The target was cell division protein SepF from Marinitenerispora sediminis.

Target sequence: MSITDAESLNSYHTLSQGDPAIRLTKALRYSPHDYQSAVSEISIRYREGRVISIDLSKMNPHQASRLVDFCSGMAAGSHGWIYRITDHAIIITPQG

Starting nanobody, numbered sequentially along the chain: EVQLVESGGGLVQAGGSLRLSCVASGITSGLLGMAWYRQPPGNERDWVATIGFLTTEYADSVKGRFTVSRDNAKNTLYLQMNSLEPEDTATYYCWDRFQRIWGQGTLVTVSS

The predicted pose of the binder on its target:
Amino acid sequence: MSITDAESLNSYHTLSQGDPAIRLTKALRYSPHDYQSAVSEISIRYREGRVISIDLSKMNPHQASRLVDFCSGMAAGSHGWIYRITDHAIIITPQG
Amino acid sequence: EVQLVESGGGLVQAGGSLRLSCVASGITSGLLGMAWYRQPPGNERDWVATIGFLTTEYADSVKGRFTVSRDNAKNTLYLQMNSLEPEDTATYYCWDRFQRIWGQGTLVTVSS
């Protein structure tokens, strides 16, 4: 059993910088397999001000769509941004 | 700001087809979750179809006849309408679920 989601999040060592442009170039990369763990980890890092690039290709489509809906609501409620970067990936950035 | 502009409506005979487009302009989120609604004359706005990040859903009345899709490079949402019936006559609107905005609508009239 690979416990990669929690360990992958724990291994995200990209330093958050104060400059917004630097924060975007230092985005955390995350490839979740599981909706509940992803919601928790994304919420924590987003509230810390981190930009997160999320590869959804390893989730089933319904869970991926639910996670995108969650991220969209979080960005809208906090005046952040969310973008589709590929057919299976998004990036989410807090406003500051 | 974001604007949605629908096009492709018109007059078509029953059994015919139309393809509606909804172009999003301005700063968008890449069409993360969009929907089509329609408002028949003198009636409320009814849900037609939803396109989520990787999923689609359809109202029972249009399943098998309508297909929703998008072209992310063009920020455009499509509704392909086949086997049209007079009861499909309505003004069709696109809805951006994240931005919570409506387009102005495009009229589809299906004649007998």

All structures and binding outcomes below were predicted computationally, and none was measured.

## Variant 1: L54N and F98L

The starting binder received L54N in CDR2 and F98L in CDR3. It had no reliable pose, so neither original residue had assignable contacts. Under these swaps, predicted binding was worse. The variant also lacked a reliable pose, leaving the result unexplained, and the starting design remained the current lead.

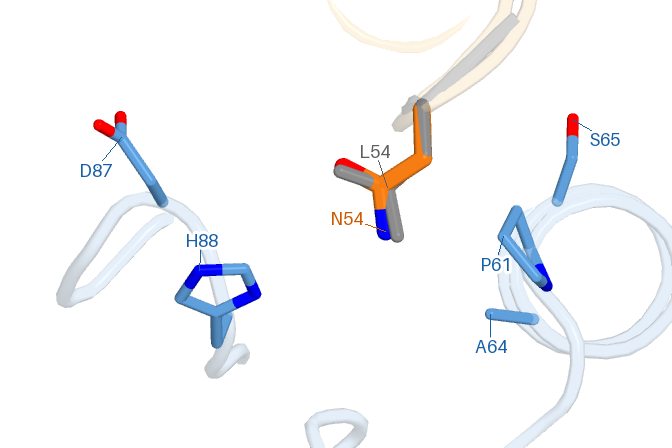
L54N near target P61, S65 and H88, with the old side chain in gray, the new one in orange and target residues in blue. These views use one predicted model apiece and draw its polar contacts as dashes; only those that persist from model to model count as bonds in the text.

## Variant 2: S29F and G33N

Two CDR1 residues without assignable contacts were replaced, S29 by phenylalanine and G33 by asparagine. The variant's affinity was estimated to be higher than that of the current lead, which it replaced. A defined pose emerged, with F29 against target W81 and I82 and N33 hydrogen-bonded to target D69. Nonpolar burial and a polar anchor may both have contributed.

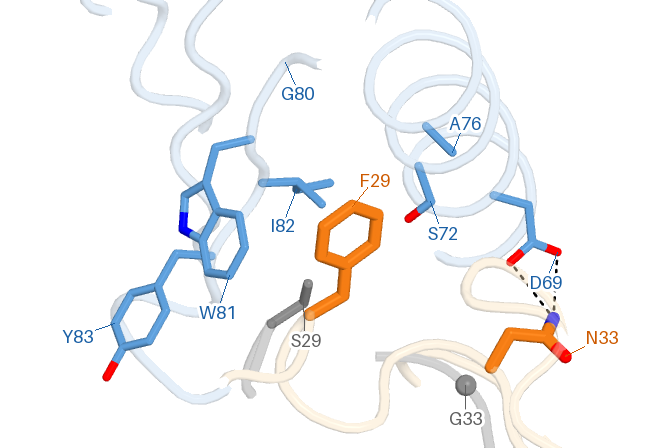
S29F and G33N with target D69, W81 and I82.

## Variant 3: F29S and N33R

F29S restored serine at the contact with target W81 and I82, while N33R replaced the hydrogen-bond partner of target D69. For this binder, the pair was predicted to hinder binding and was dropped. The pose became uncertain, suggesting that arginine, despite complementing D69 in charge, could not make up for the lost ring and amide.

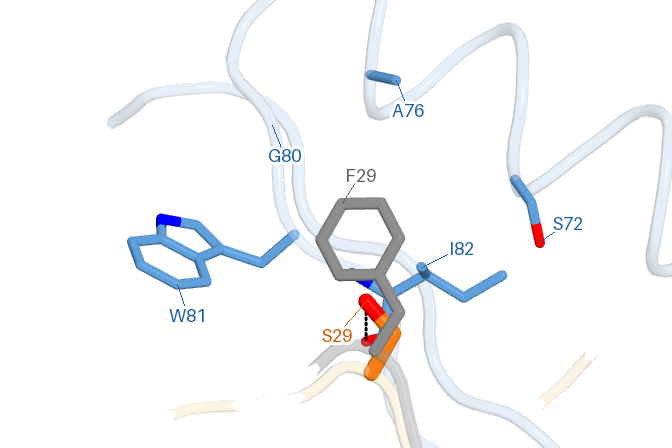
F29S near target W81 and I82.

## Variant 4: I27F

I27F enlarged a CDR1 residue that had no persistent target contact. In this variant, the modelled interaction was weakened, and I27 was kept. No dependable pose was obtained, and the contacts offered no explanation.

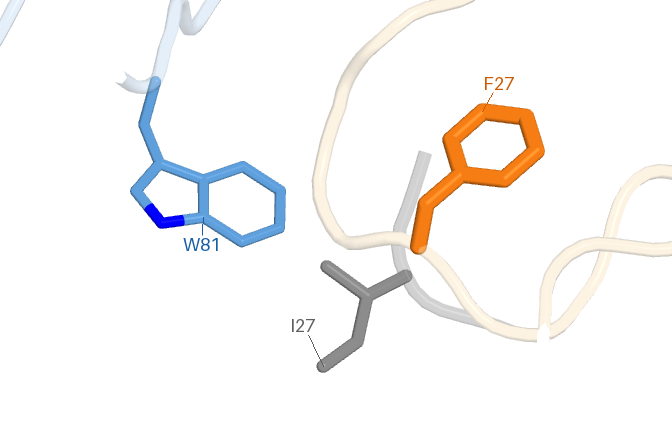
I27F beside target W81.

## Variant 5: I27L and F53W

I27L changed the same residue, and F53W enlarged a CDR2 ring that lay against target L56, S65, V68, R84, H88 and I90. The swaps strongly destabilized the predicted complex and were discarded. The binder could no longer be placed reliably. Tryptophan may have been too bulky for this site, although I27L could also have contributed.

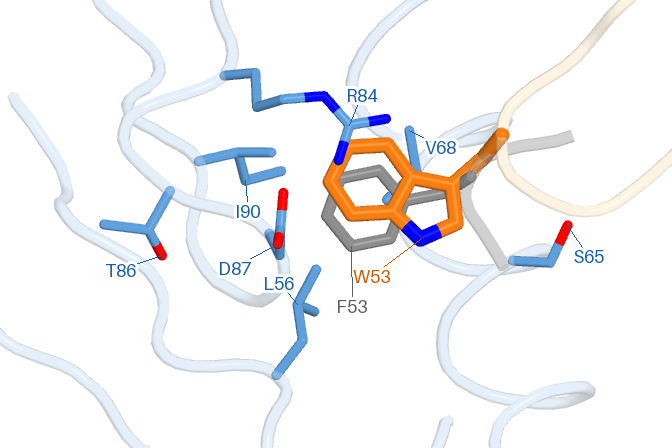
F53W among target L56, V68, R84 and I90.

## Variant 6: L32M and F98L

L32M altered the CDR1 contact with target V68, I82 and R84, and F98L removed a ring resting on target D69, S72 and G73. In the model, the pair appeared to compromise binding severely and was not retained. No clear pose remained. Both replacements were hydrophobic, so shape probably mattered at one or both sites.

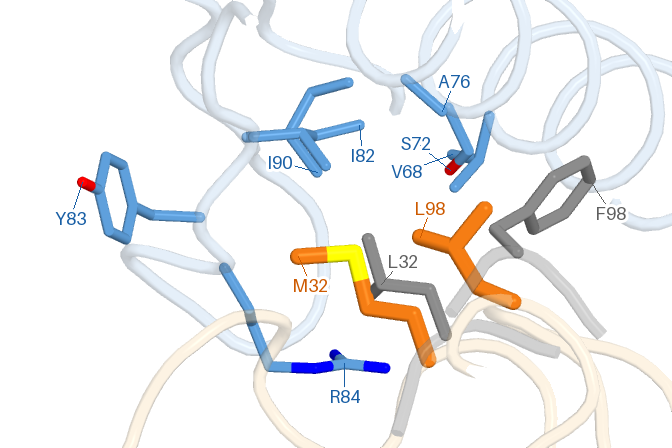
L32M and F98L with target V68, S72, I82 and R84.

## Variant 7: L54Y

Binder L54 contacted target P61 and H88, and its backbone hydrogen-bonded to target S65. Under L54Y, predicted binding was much better, and the variant became the current lead. Y54 preserved those interactions, reached target A64 and added a hydrogen bond to H88, although binder T55 lost contact with P61. Tyrosine probably suited the site by combining a broad packing surface with a polar tip.

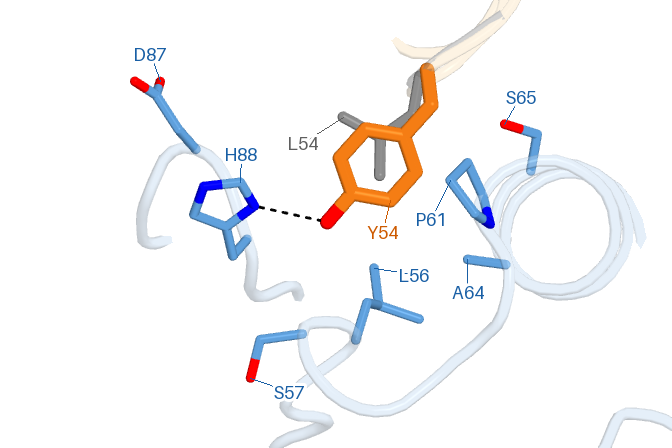
L54Y with target P61, A64, S65 and H88.

## Variant 8: F53I and Y54W

F53I replaced the ring touching target L56, V68, R84, D87, H88 and I90, while Y54W replaced the tyrosine at target P61, A64, S65 and H88. Affinity was estimated to be far below that of the current lead, which stood. The pose was unresolved. Isoleucine may have underfilled one site, or tryptophan crowded the other.

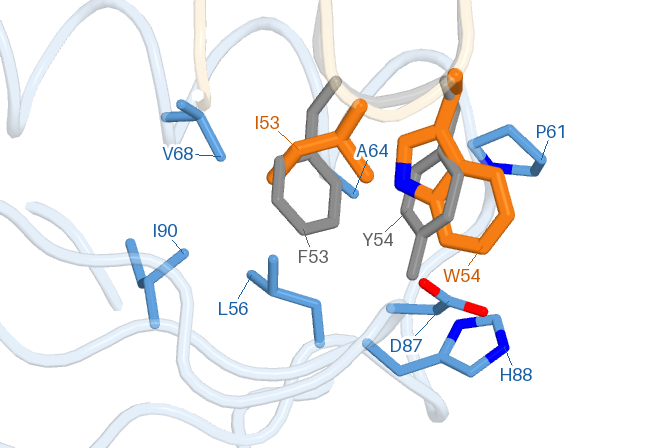
F53I and Y54W with target L56, P61, V68 and H88.

## Variant 9: L32N and F98N

Asparagine replaced both binder L32, which touched target V68, I82 and R84, and binder F98, which touched target D69, S72 and G73. For this binder, the swaps were predicted to hinder binding greatly, and neither was kept. No trustworthy pose was found. Small polar amides were probably poor substitutes for nonpolar packing surfaces.

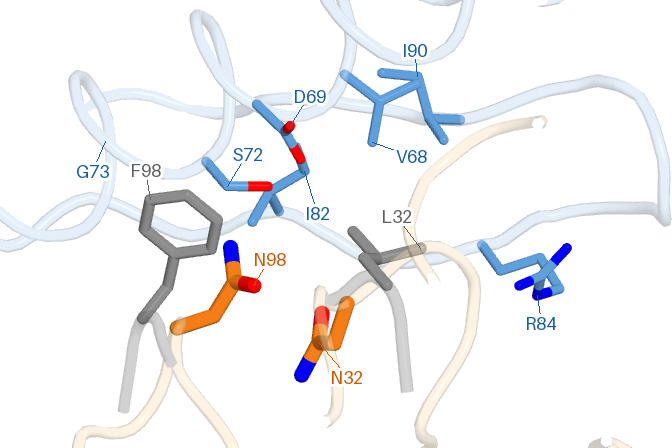
L32N and F98N laid onto the earlier design's pose, with target V68, D69, S72 and I82.

## Variant 10: Y54V and F98H

Y54V shortened the residue that contacted target P61 and A64 and hydrogen-bonded to S65 and H88. F98H put a more polar ring at the contact with target D69, S72 and G73. The computed interaction was greatly weakened, and the current lead stood. The pose was again uncertain. Valine lacks tyrosine's reach and hydroxyl, but its effect could not be separated from that of F98H.

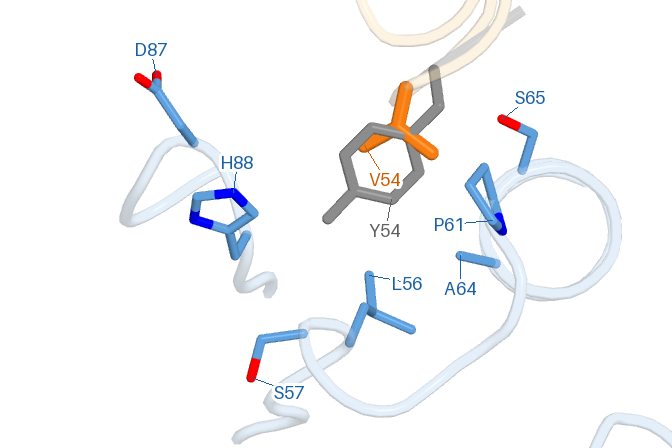
Y54V near target P61, A64 and H88.

## Variant 11: T28V and G52R

T28V changed a CDR1 residue that only grazed target Y83, and G52R added a side chain at a CDR2 position with no lasting contact. Together they stabilized the predicted complex, giving a new current lead. V28 still only grazed Y83, whereas R52 lay against target S65 and formed a salt bridge with target D69. The backbones of binder F29 and T55 gained hydrogen bonds to the target's R84 backbone and S65, respectively. Charge pairing was a plausible cause, though neither swap was tested alone.

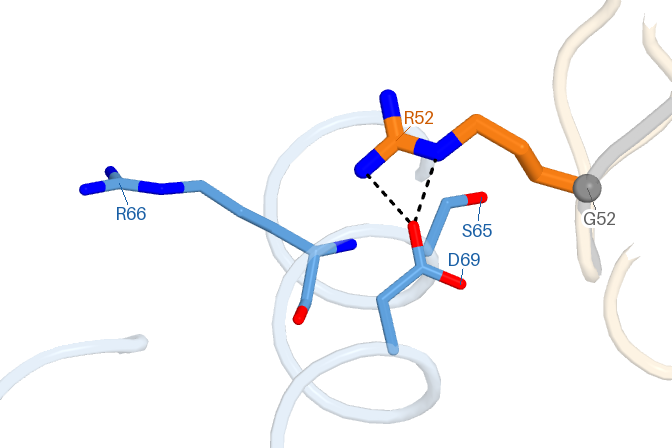
G52R with target S65, R66 and D69.

## Variant 12: Y54N and T55Y

Y54N replaced the ring contacting target L56, P61, A64 and H88. T55Y enlarged its neighbor, which touched target H62 and, like Y54, bonded through its backbone to target S65. In the model, the pair appeared to compromise binding severely and was dropped. N54 retained only P61 and the S65 bond, and Y55 only H62. Binder F29, G30 and L32 lost interactions with target R84, although the F53 backbone gained one. Poorer packing in CDR2 may have shifted CDR1 as well.

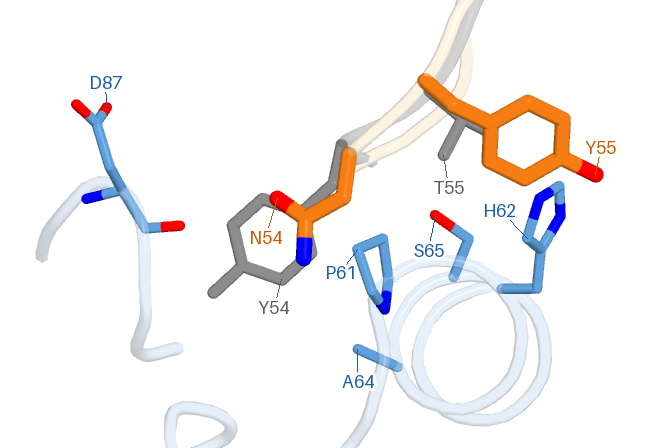
Y54N and T55Y near target P61, H62 and S65, with the old binder laid onto the new pose.

## Variant 13: L32A

L32A truncated the side chain lying against target V68, I82 and R84. Under this swap, predicted binding was much worse, so L32 stayed. A32 made no persistent contact. Binder V28 settled against target Y83, but F53 lost target H88, and the F29 and T55 backbone bonds disappeared. Leucine probably filled a hydrophobic space that helped seat both loops.

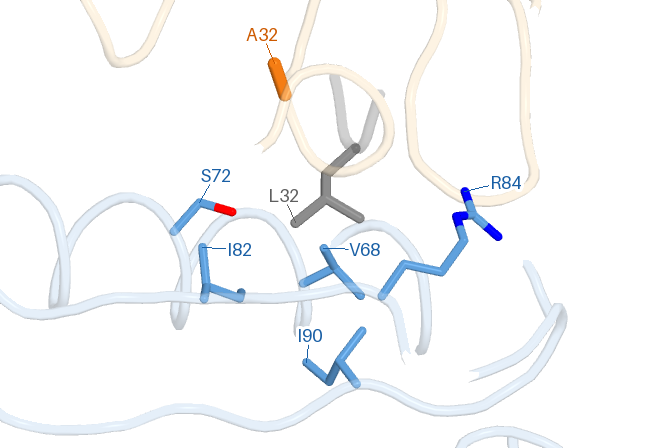
L32A with target V68, I82 and R84.

## Variant 14: L32I

L32I placed an isomer of leucine at the same contact with target V68, I82 and R84. The variant's estimated affinity was far lower than that of the current lead, and it was discarded. I32 reached only I82. Binder F98 moved from target D69 toward A75, A76 and I82, while binder G30 and N72 lost hydrogen bonds to target R84 and D87, respectively. Branching closer to the backbone apparently spoiled the fit despite similar size and hydrophobicity.

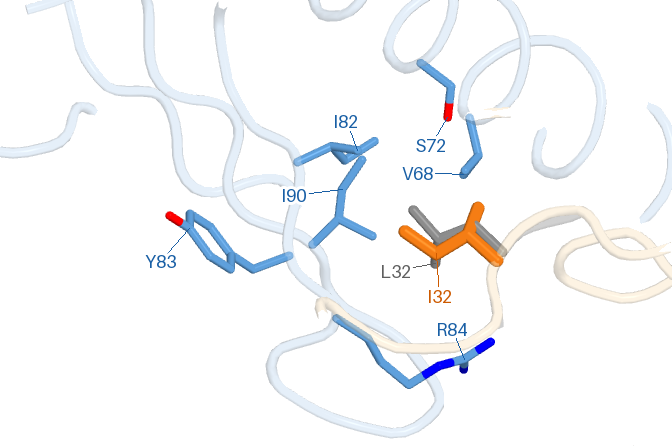
L32I with target V68, I82 and R84.

## Variant 15: G30P and F53H

G30P altered a CDR1 residue whose backbone hydrogen-bonded to target R84, and F53H changed the ring touching target L56, V68, R84, D87, H88 and I90. For this binder, the pair was predicted to hinder binding greatly and was not carried forward. No reliable pose remained. Proline restricts the backbone and lacks an amide hydrogen, while histidine is more polar than phenylalanine, so either could have been responsible.

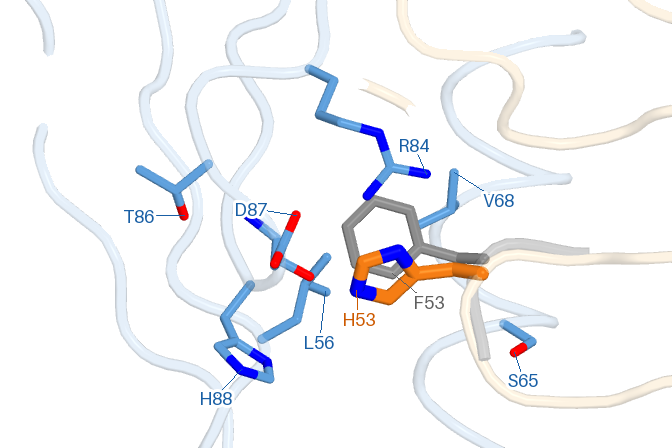
F53H laid onto the earlier design's pose, with target L56, V68, R84 and H88.

## Variant 16: N33Y

Binder N33 hydrogen-bonded to target D69. In the N33Y variant, the modelled interaction was weakened, and asparagine was retained. Y33 rested against D69 without bonding to it, suggesting that the short amide was better placed to engage the carboxylate.

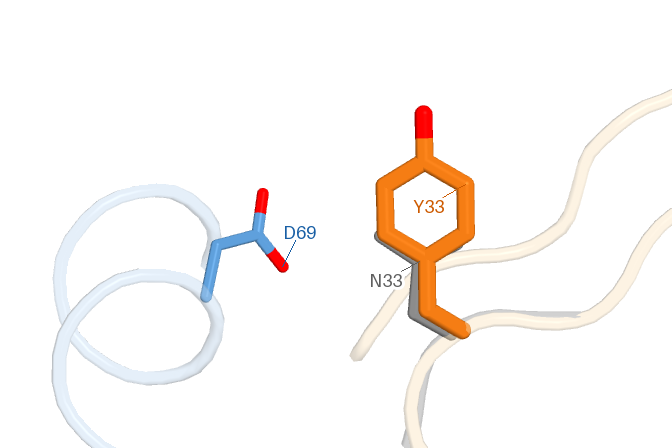
N33Y beside target D69.

## Variant 17: T55S

T55S removed a methyl group from the binder residue that touched target H62 and bonded through its backbone to target S65. The swap destabilized the predicted complex and was dropped. S55 only brushed S65. Binder F29 gained contact with target A76, but the F29 and G30 bonds to target R84 were lost, as was the bond from binder N72 to target D87. Threonine's branched shape may have helped hold the loop in place.

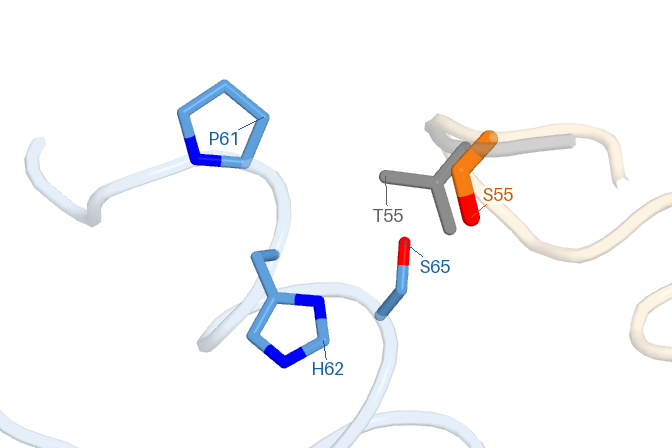
T55S with target P61, H62 and S65.

## Variant 18: V28S and Y54F

V28S changed the residue grazing target Y83, while Y54F removed the hydroxyl from the tyrosine hydrogen-bonded to target H88. In the model, the pair appeared to compromise binding and was not kept. S28 had no steady contact. F54 preserved the packing and the backbone bond to target S65 but lost the H88 bond. Binder F29, G30 and N72 showed the same contact changes as under T55S. The missing hydroxyl was a plausible cause, although V28S may have contributed.

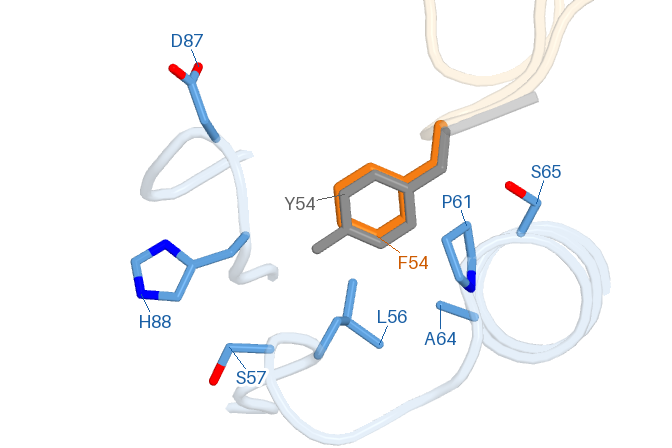
Y54F with target L56, P61, A64 and H88.

## Final design and target preferences

Variant 11 was the best design overall. It carried T28V, S29F, G33N, G52R and L54Y, had a confidently modelled interface, and was predicted to bind far better than the starting nanobody.

Final sequence: EVQLVESGGGLVQAGGSLRLSCVASGIVFGLLNMAWYRQPPGNERDWVATIRFYTTEYADSVKGRFTVSRDNAKNTLYLQMNSLEPEDTATYYCWDRFQRIWGQGTLVTVSS

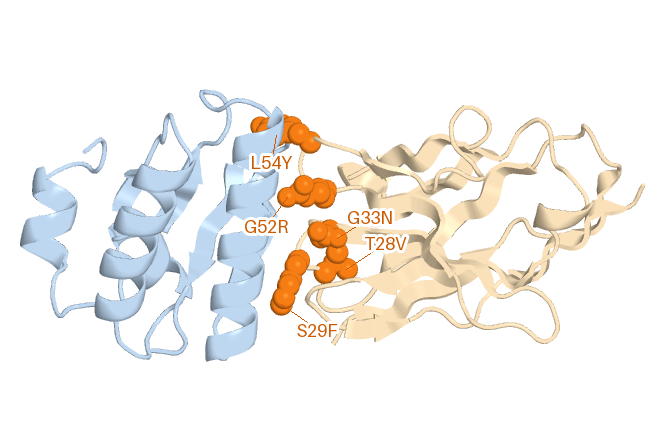
The final complex, with the target in pale blue, the binder in pale orange and side chains that differ from the start as orange spheres.

The predictions favored closely fitted nonpolar side chains across the target's helix and adjoining strands. In CDR1, I27 and F29 covered target W81, with F29 extending to I82 and Y83, while the F29 and G30 backbones bonded to target R84. Binder position 32 called for leucine against target V68 and I82. Binder F53 lay among target L56, V68 and I90, and F98 covered target D69, S72 and G73. Every variant replacing either ring fared worse, though each also carried a second swap.

The favored polar groups had specific partners. Tyrosine at binder position 54, the clearest single gain, packed against target P61 and A64 and hydrogen-bonded to H88. Target D69 was met by a short amide at binder position 33 and an arginine at 52, and threonine at 55 suited target H62 and S65. In the framework, N72 bonded to target D87, while R70 lay near the like-charged target R84, a possible repulsion that went untested.

The predictions argued against shrinking or rebranching binder L32, placing a bulky ring at 27 or 33, trimming T55, and making changes that cost the Y54 bond to target H88 or the CDR1 backbone bonds to target R84.